Fitting a minibinder to putative enoyl-CoA hydratase 1

This site on putative enoyl-CoA hydratase 1 mixes exposed aromatic rings and prolines with charged side chains and open stretches of backbone. A binder has to cover the greasy surface while making up for the water it strips from the polar groups. The structures here are computed, and each effect on binding is a model's judgement of the interface, not a measurement.

Target sequence: MRVFTSLDEVAEAAGQELGTSDWVEIDQQRVDTFAEATGDHQWIHVDVERAKDGPFGGTIAHGYLTLSLVPWLGSSVFSFDTPGAKLNYGVNKVRFPSPVLVGSRIRATVTLGEVTDIAAGKQATVRYTIEIEGAAKPACVAESVVLLLTD

Starting minibinder, 65 residues: QSAAEIIKDYTESYIKRLRKYDPAPEAEEAAREFANFFLKKLENGDDDKKVLQDYFDYMNWLEFR

Backbone model:
Amino acid sequence: MRVFTSLDEVAEAAGQELGTSDWVEIDQQRVDTFAEATGDHQWIHVDVERAKDGPFGGTIAHGYLTLSLVPWLGSSVFSFDTPGAKLNYGVNKVRFPSPVLVGSRIRATVTLGEVTDIAAGKQATVRYTIEIEGAAKPACVAESVVLLLTD
Amino acid sequence: QSAAEIIKDYTESYIKRLRKYDPAPEAEEAAREFANFFLKKLENGDDDKKVLQDYFDYMNWLEFR
């Protein structure tokens, strides 16, 4: 696990790969819960019997579910233990190259991107590649934007 | 227009829009794979209406996920 204790340490690590999380399973219960929370009950995600006859042989996770797991997957790879506030400012480009078949395992490889000065501290980009066990294409490629404020 | 022609025409139209406005090779590949999968179901004698409905549900997911 990579731990940063100062904004200077973060800036010095710009462009570095920070590590890879452990595998986690995406089960149907998680997908059903996400469907309920978001109102997206499209049958390709929640109707197990109907999806068995589909092109993936089973239900698939929502792309947005995979994106929503980024903070959780990243939490075992790195930590910004810097003294000021940390703000989830937004996301830049996000792509979903391959669907996640329910029952698959995923993991994130995390790279620190650019770190730039702002009036209140630093802005960092964090790139996530979420891979699917045994697949050639990732489930998600995403870049988050974090503000690391001075105290 | 047959179910097969509908799938082929929609898939080609989707790919043309991708190439012109938002190139995404992985989405193009997925659209072709969906078309091939559902065309095979038609060849195997599956119900045309059900095959078309399922095809469009997967294409909608691909376009708006």
């Amino acid at each position: 696990m990579r731990v940063f204790t100062s904004l200077d340490e973060v800036a010095e690590a710009a462009g570095q790969e920070l590590g890879t999380s452990d595998w986690v399973e995406i089960d149907q219960q998680r997908v059903d819960t996400f469907a309920e929370a978001t109102g997206d009950h499209q049958w390709i995600h929640v109707d197990v019997e109907r999806a068995k006859d589909g092109p993936f042989g089973g239900t698939i996770a929502h792309g947005y579910l995979t994106l929503s797991l980024v903070p959780w997957l990243g939490s075992s790879v790195f930590s910004f233990d810097t003294p000021g506030a940390k703000l989830n400012y937004g996301v830049n480009k996000v792509r979903f190259p391959s669907p996640v078949l329910v029952g698959s395992r995923i993991r994130a490889t995390v790279t620190l991107g650019e770190v730039t000065d702002i009036a209140a501290g630093k802005q960092a980009t964090v790139r996530y590649t979420i891979e699917i066990e045994g697949a050639a294409k990732p489930a998600c490629v995403a870049e988050s934007v974090v503000l690391l404020l001075t105290d | 227009q047959s179910a097969a022609e509908i799938i082929k025409d929609y898939t080609e139209s989707y790919i043309k829009r991708l190439r012109k406005y938002d190139p995404a090779p992985e989405a193009e590949e997925a659209a072709r794979e969906f078309a091939n999968f559902f065309l095979k179901k038609l060849e195997n004698g599956d119900d045309d209406k059900k095959v078309l409905q399922d095809y469009f549900d997967y294409m909608n997911w691909l376009e708006f996920r």

At the start, the binder's second helix lies along the target loop from D53 to F56, and its third helix crosses target W43 and I44. Each step mutates the current lead, the highest-ranked design so far, and is compared with it.

Step 1 makes F34→Y in the second helix, and predicted binding is weaker. Binder F34 rests against target P55 and F56, whereas the tyrosine variant cannot be placed reliably. The added hydroxyl may be unwelcome in these nonpolar surroundings, and the starting design stays.

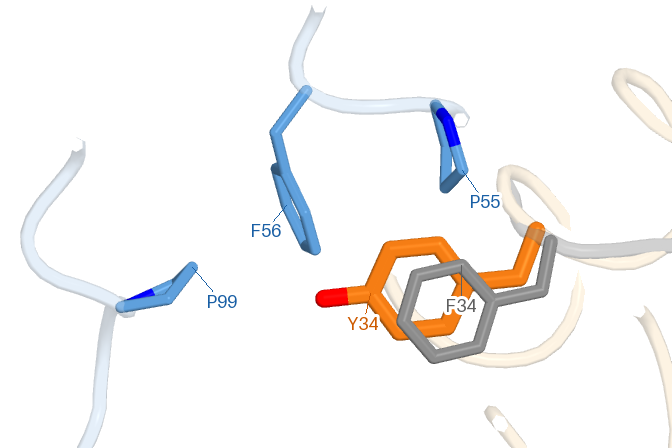
F34→Y laid onto the earlier pose, with the old side chain in gray, the new one in orange and target P55, F56 and P99 in blue. These views use one predicted model apiece and draw its polar contacts as dashes; a bond that most other predictions lack is treated as absent in the text.

Step 2 pairs E26→D with R65→Q, and the variant ranks higher. In the second helix, the shorter D26 keeps the contact with target P97 and adds packing and a salt bridge to K137. At the binder's tail, Q65 still lies against target F96 but lacks arginine's hydrogen bond to that backbone. The new charge pair could explain the gain, though neither mutation is tested alone. Both carry forward.

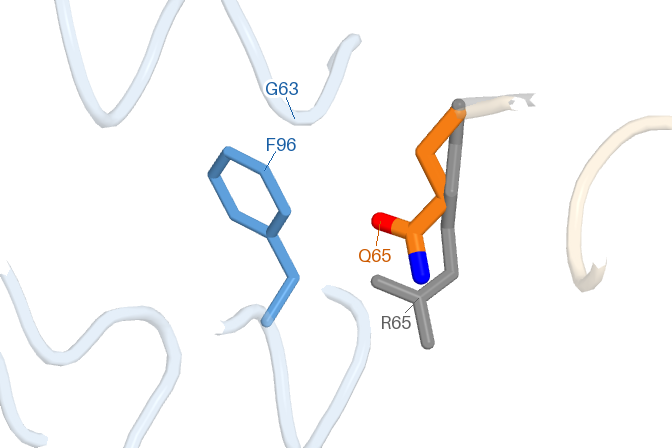
R65→Q beside target G63 and F96.

With D57→N in step 3, predicted affinity falls sharply. Binder D57, in the third helix, leans on target W43 and hydrogen bonds to it, and also makes a backbone hydrogen bond with Q42. The asparagine variant has no dependable pose. Since the two side chains are nearly the same shape, the lost charge or altered hydrogen bonding may be responsible. D57 is kept.

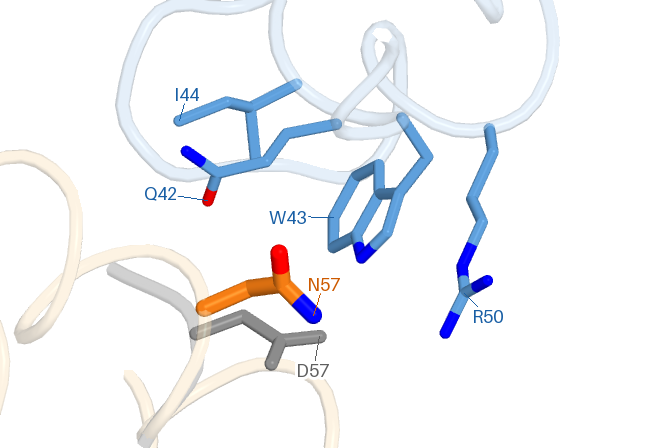
D57→N with target Q42, W43, I44 and R50.

Step 4 introduces A24→D in the loop before the second helix, which is predicted to be helpful. Alanine has no lasting contact with the target, while aspartate forms a salt bridge with target R95. An acid within reach of this arginine probably extends the interface at little cost, and D24 joins the current lead.

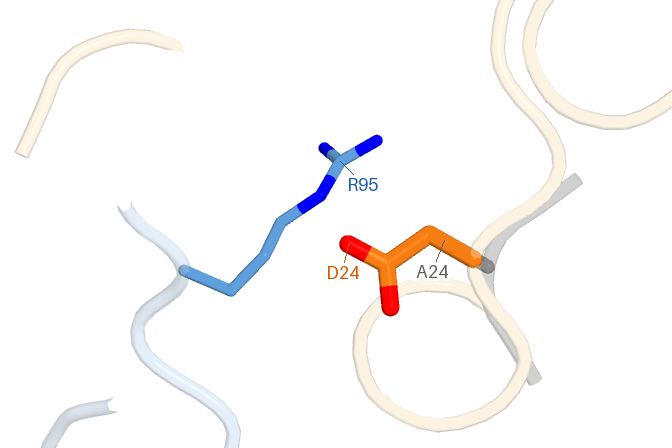
A24→D next to target R95.

Step 5 combines E29→T and W61→V, and the design ranks lower. Binder position 29 gives up its salt bridge to target K137. In the third helix, W61 spans target I44, I60 and P99, but the small valine reaches only I44. Binder D26 also loses its contacts with target P97 and K137, although binder Q65 gains one with G63. Lost charge pairing and lost packing could both matter, and neither mutation is retained.

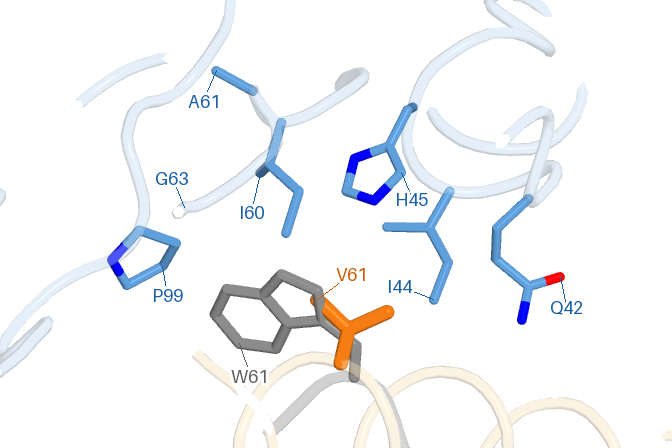
W61→V among target Q42, I44, H45, I60, A61, G63 and P99.

After A30→M in step 6, predicted binding is stronger. Alanine at this second-helix position makes no consistent contact, but methionine reaches target F56 and P99. Its long, flexible side chain appears to cover hydrophobic surface that alanine leaves open. This variant becomes the current lead.

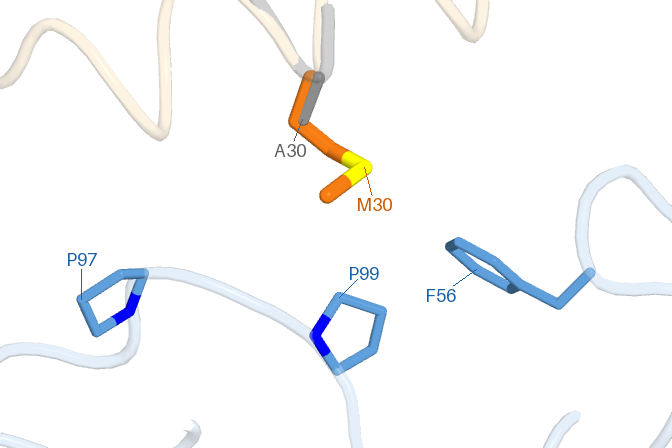
A30→M with target F56, P97 and P99.

Step 7, F64→N at the end of the third helix, is predicted to be harmless, with the ranking about unchanged. Phenylalanine only grazes target Y64 and asparagine has no regular partner, so there seems to be little to lose. With no gain either, the current lead keeps F64.

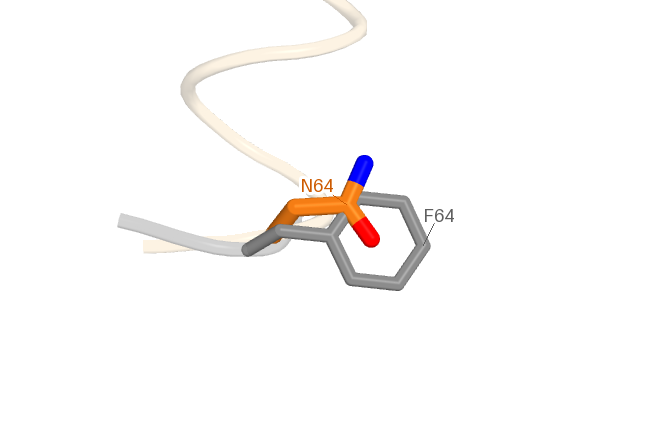
F64→N, with no target residue near enough to be drawn.

Step 8 makes F37→N and K41→R, and the variant is predicted to bind far worse. In the second helix, F37 covers target G54 and P55, while K41 hydrogen bonds to the backbone of target D53. The variant's placement is too uncertain to read new contacts. A small amide is plausibly a poor substitute for a ring lying on glycine and proline, but arginine may share the blame. Both are dropped.

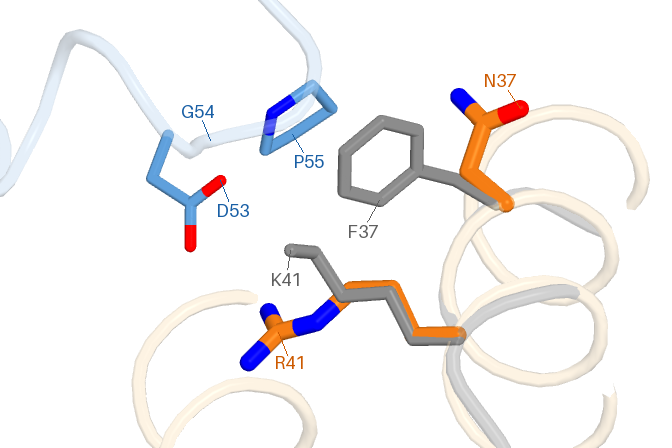
F37→N and K41→R laid onto the earlier pose, beside target D53, G54 and P55.

In step 9, F38→R with D54→T ranks far lower. Binder F38 touches target P55, and binder D54, in the third helix, sits against W43 and pairs with R50. No trustworthy pose emerges for the variant. Putting a charge at a nonpolar contact and removing a salt bridge could each be costly, and the current lead stands.

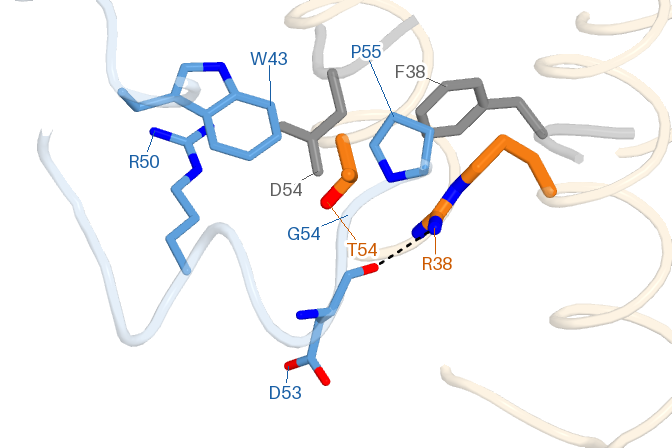
D54→T and F38→R with target W43, R50, D53, G54 and P55.

Step 10 brings D54→V and W61→L, and predicted binding is much weaker. Valine loses the contacts with target W43 and R50. Leucine lies against target Q42, W43 and I44, without tryptophan's reach to I60 and P99. The whole binder shifts: its D57 pairs with target R50 and its Y58 meets G54, but hydrogen bonds to target D53 and W43 vanish, as does the contact with F96. The original residues may help hold the binder in register, and both stay.

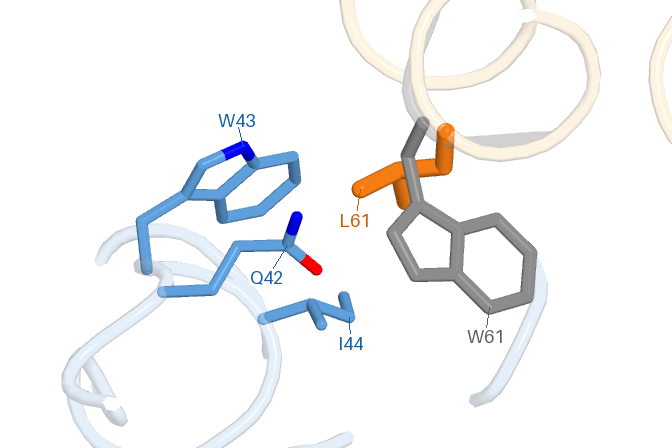
W61→L near target Q42, W43 and I44, with the old binder laid onto the new pose.

D57→F, in step 11, is predicted to be harmful. The ring presses against target W43 and I44 but cannot replace aspartate's hydrogen bond to W43. Binder K41, D54 and Q65 also lose contacts with target D53, W43 and F96, respectively. Aspartate seems to suit this spot and remains, although the contacts do not explain why phenylalanine costs less than asparagine.

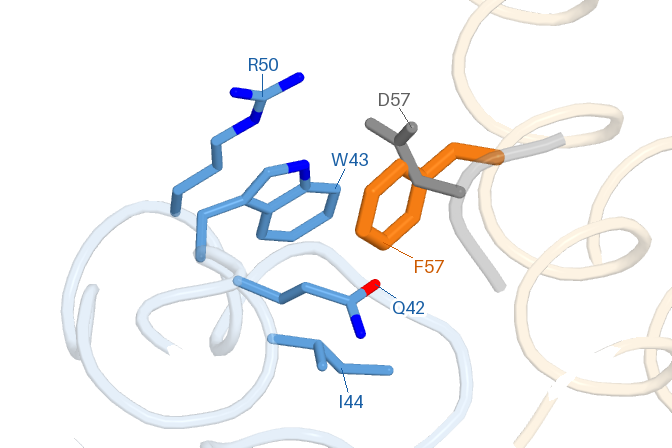
D57→F alongside target Q42, W43, I44 and R50.

Step 12 tries F37→Y with K41→R, and predicted affinity falls. Tyrosine preserves the packing on target G54 and P55 and adds hydrogen bonds to the backbone of D53 and G54. Arginine merely brushes target D53, losing lysine's hydrogen bond. Which mutation causes the decline is unresolved, but new hydrogen bonds evidently do not guarantee a higher rank. The pair is set aside.

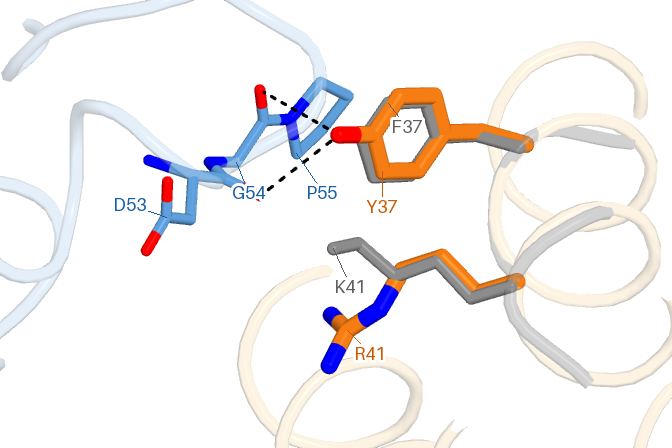
F37→Y and K41→R by target D53, G54 and P55.

With Y58→L in step 13, the design is predicted to bind worse. From the third helix, Y58 bridges target W43 and I44 on one side and P55 and F56 on the other. Leucine misses F56, and binder F38 loses its contact with P55. The larger ring is probably needed to span this space, so Y58 stays.

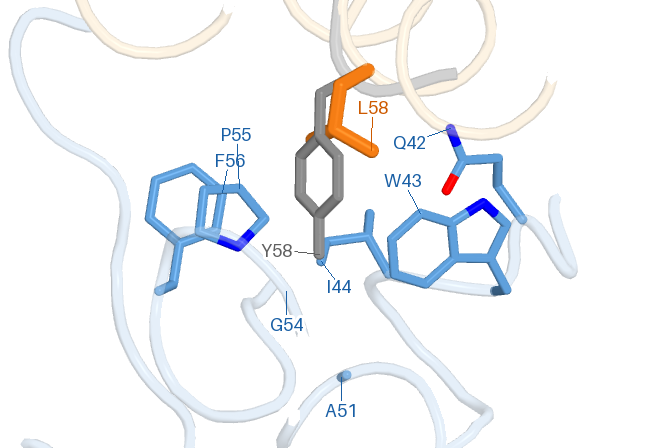
Y58→L among target Q42, W43, I44, A51, G54, P55 and F56.

Step 14 joins E33→Y to F64→N, and predicted affinity rises. Binder E33, in the second helix, has no stable partner, whereas tyrosine lies on target P55 and hydrogen bonds to its backbone. Position 64 skims target Y64 before and after, and binder Q65 gains a main-chain hydrogen bond with that residue. Because F64→N alone makes little difference to the same lead, tyrosine is the likely source of the gain. Both mutations carry forward.

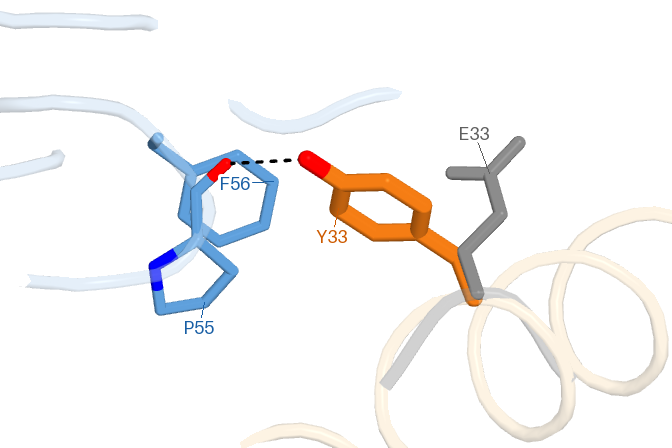
E33→Y with target P55 and F56.

Step 15, F34→D plus F37→H, ranks far lower. The two binder phenylalanines together cover target G54, P55 and F56, and without them the model finds no convincing placement. Burying an aspartate is expensive, and histidine is smaller and more polar than phenylalanine, so either could undermine this patch. Neither is adopted.

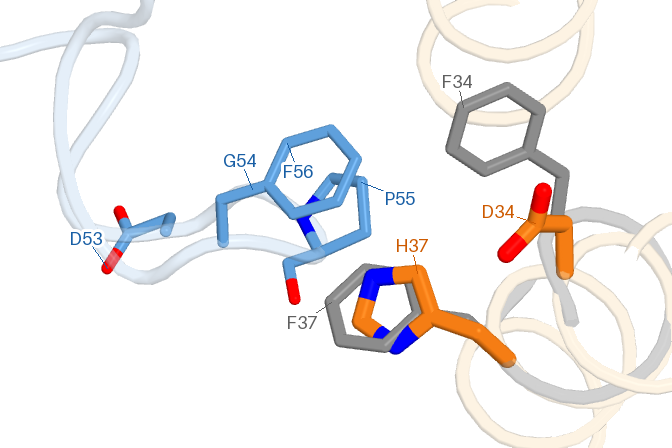
F37→H and F34→D laid onto the earlier pose, near target D53, G54, P55 and F56.

Step 16 makes M30→L and F34→I, and the variant is predicted to bind better. Leucine keeps methionine's contacts with target F56 and P99, while isoleucine keeps F56 but lets go of P55. Binder Y33 and W61 now reach F56 as well. The more compact hydrophobic pair may let its neighbors close around that ring, though the separate effects are unknown. Both enter the current lead.

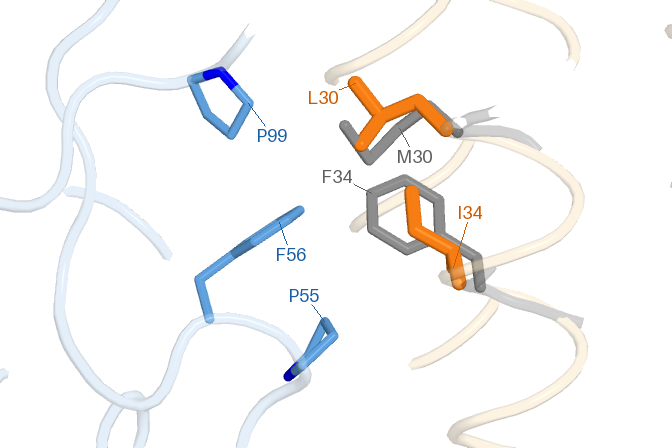
M30→L and F34→I with target P55, F56 and P99.

The best design overall carries A24→D, E26→D, A30→L, E33→Y, F34→I, F64→N and R65→Q. It ranks far above the start, and its interface is predicted with confidence.

Final sequence: QSAAEIIKDYTESYIKRLRKYDPDPDAEELARYIANFFLKKLENGDDDKKVLQDYFDYMNWLENQ

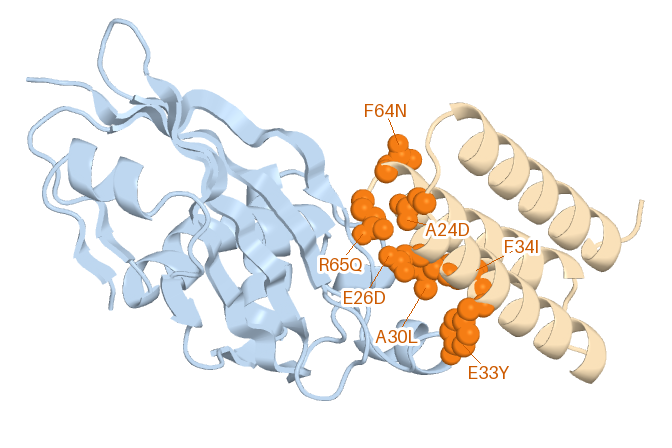
The final complex, with the target in pale blue, the binder in pale orange and side chains that differ from the start as orange spheres.

For this target, the predictions favor a continuous hydrophobic face over target W43, I44, P55, F56 and P99. On the binder, that means large aromatics at 58 and 61, phenylalanines at 37 and 38, a nonpolar side chain longer than alanine at 30, and a nonpolar one at 34, with L30 and I34 the best pairing tried. Tyrosine at 33 adds both packing and a hydrogen bond to the target backbone.

Around that face, the predictions favor acids opposite the target's basic residues: binder D22 and D24 for R95, D26 and E29 for K137, and D54 for R50. Binder D57 and K41 supply hydrogen bonds to target W43 and D53, while binder position 64 appears tolerant. The modelled results argue against replacing D57, putting polar groups at 34 or shrinking Y58. They also discourage losing the rings at 37, 38 and 61, the acids at 29 and 54, or the lysine at 41, though that evidence comes only from paired mutations.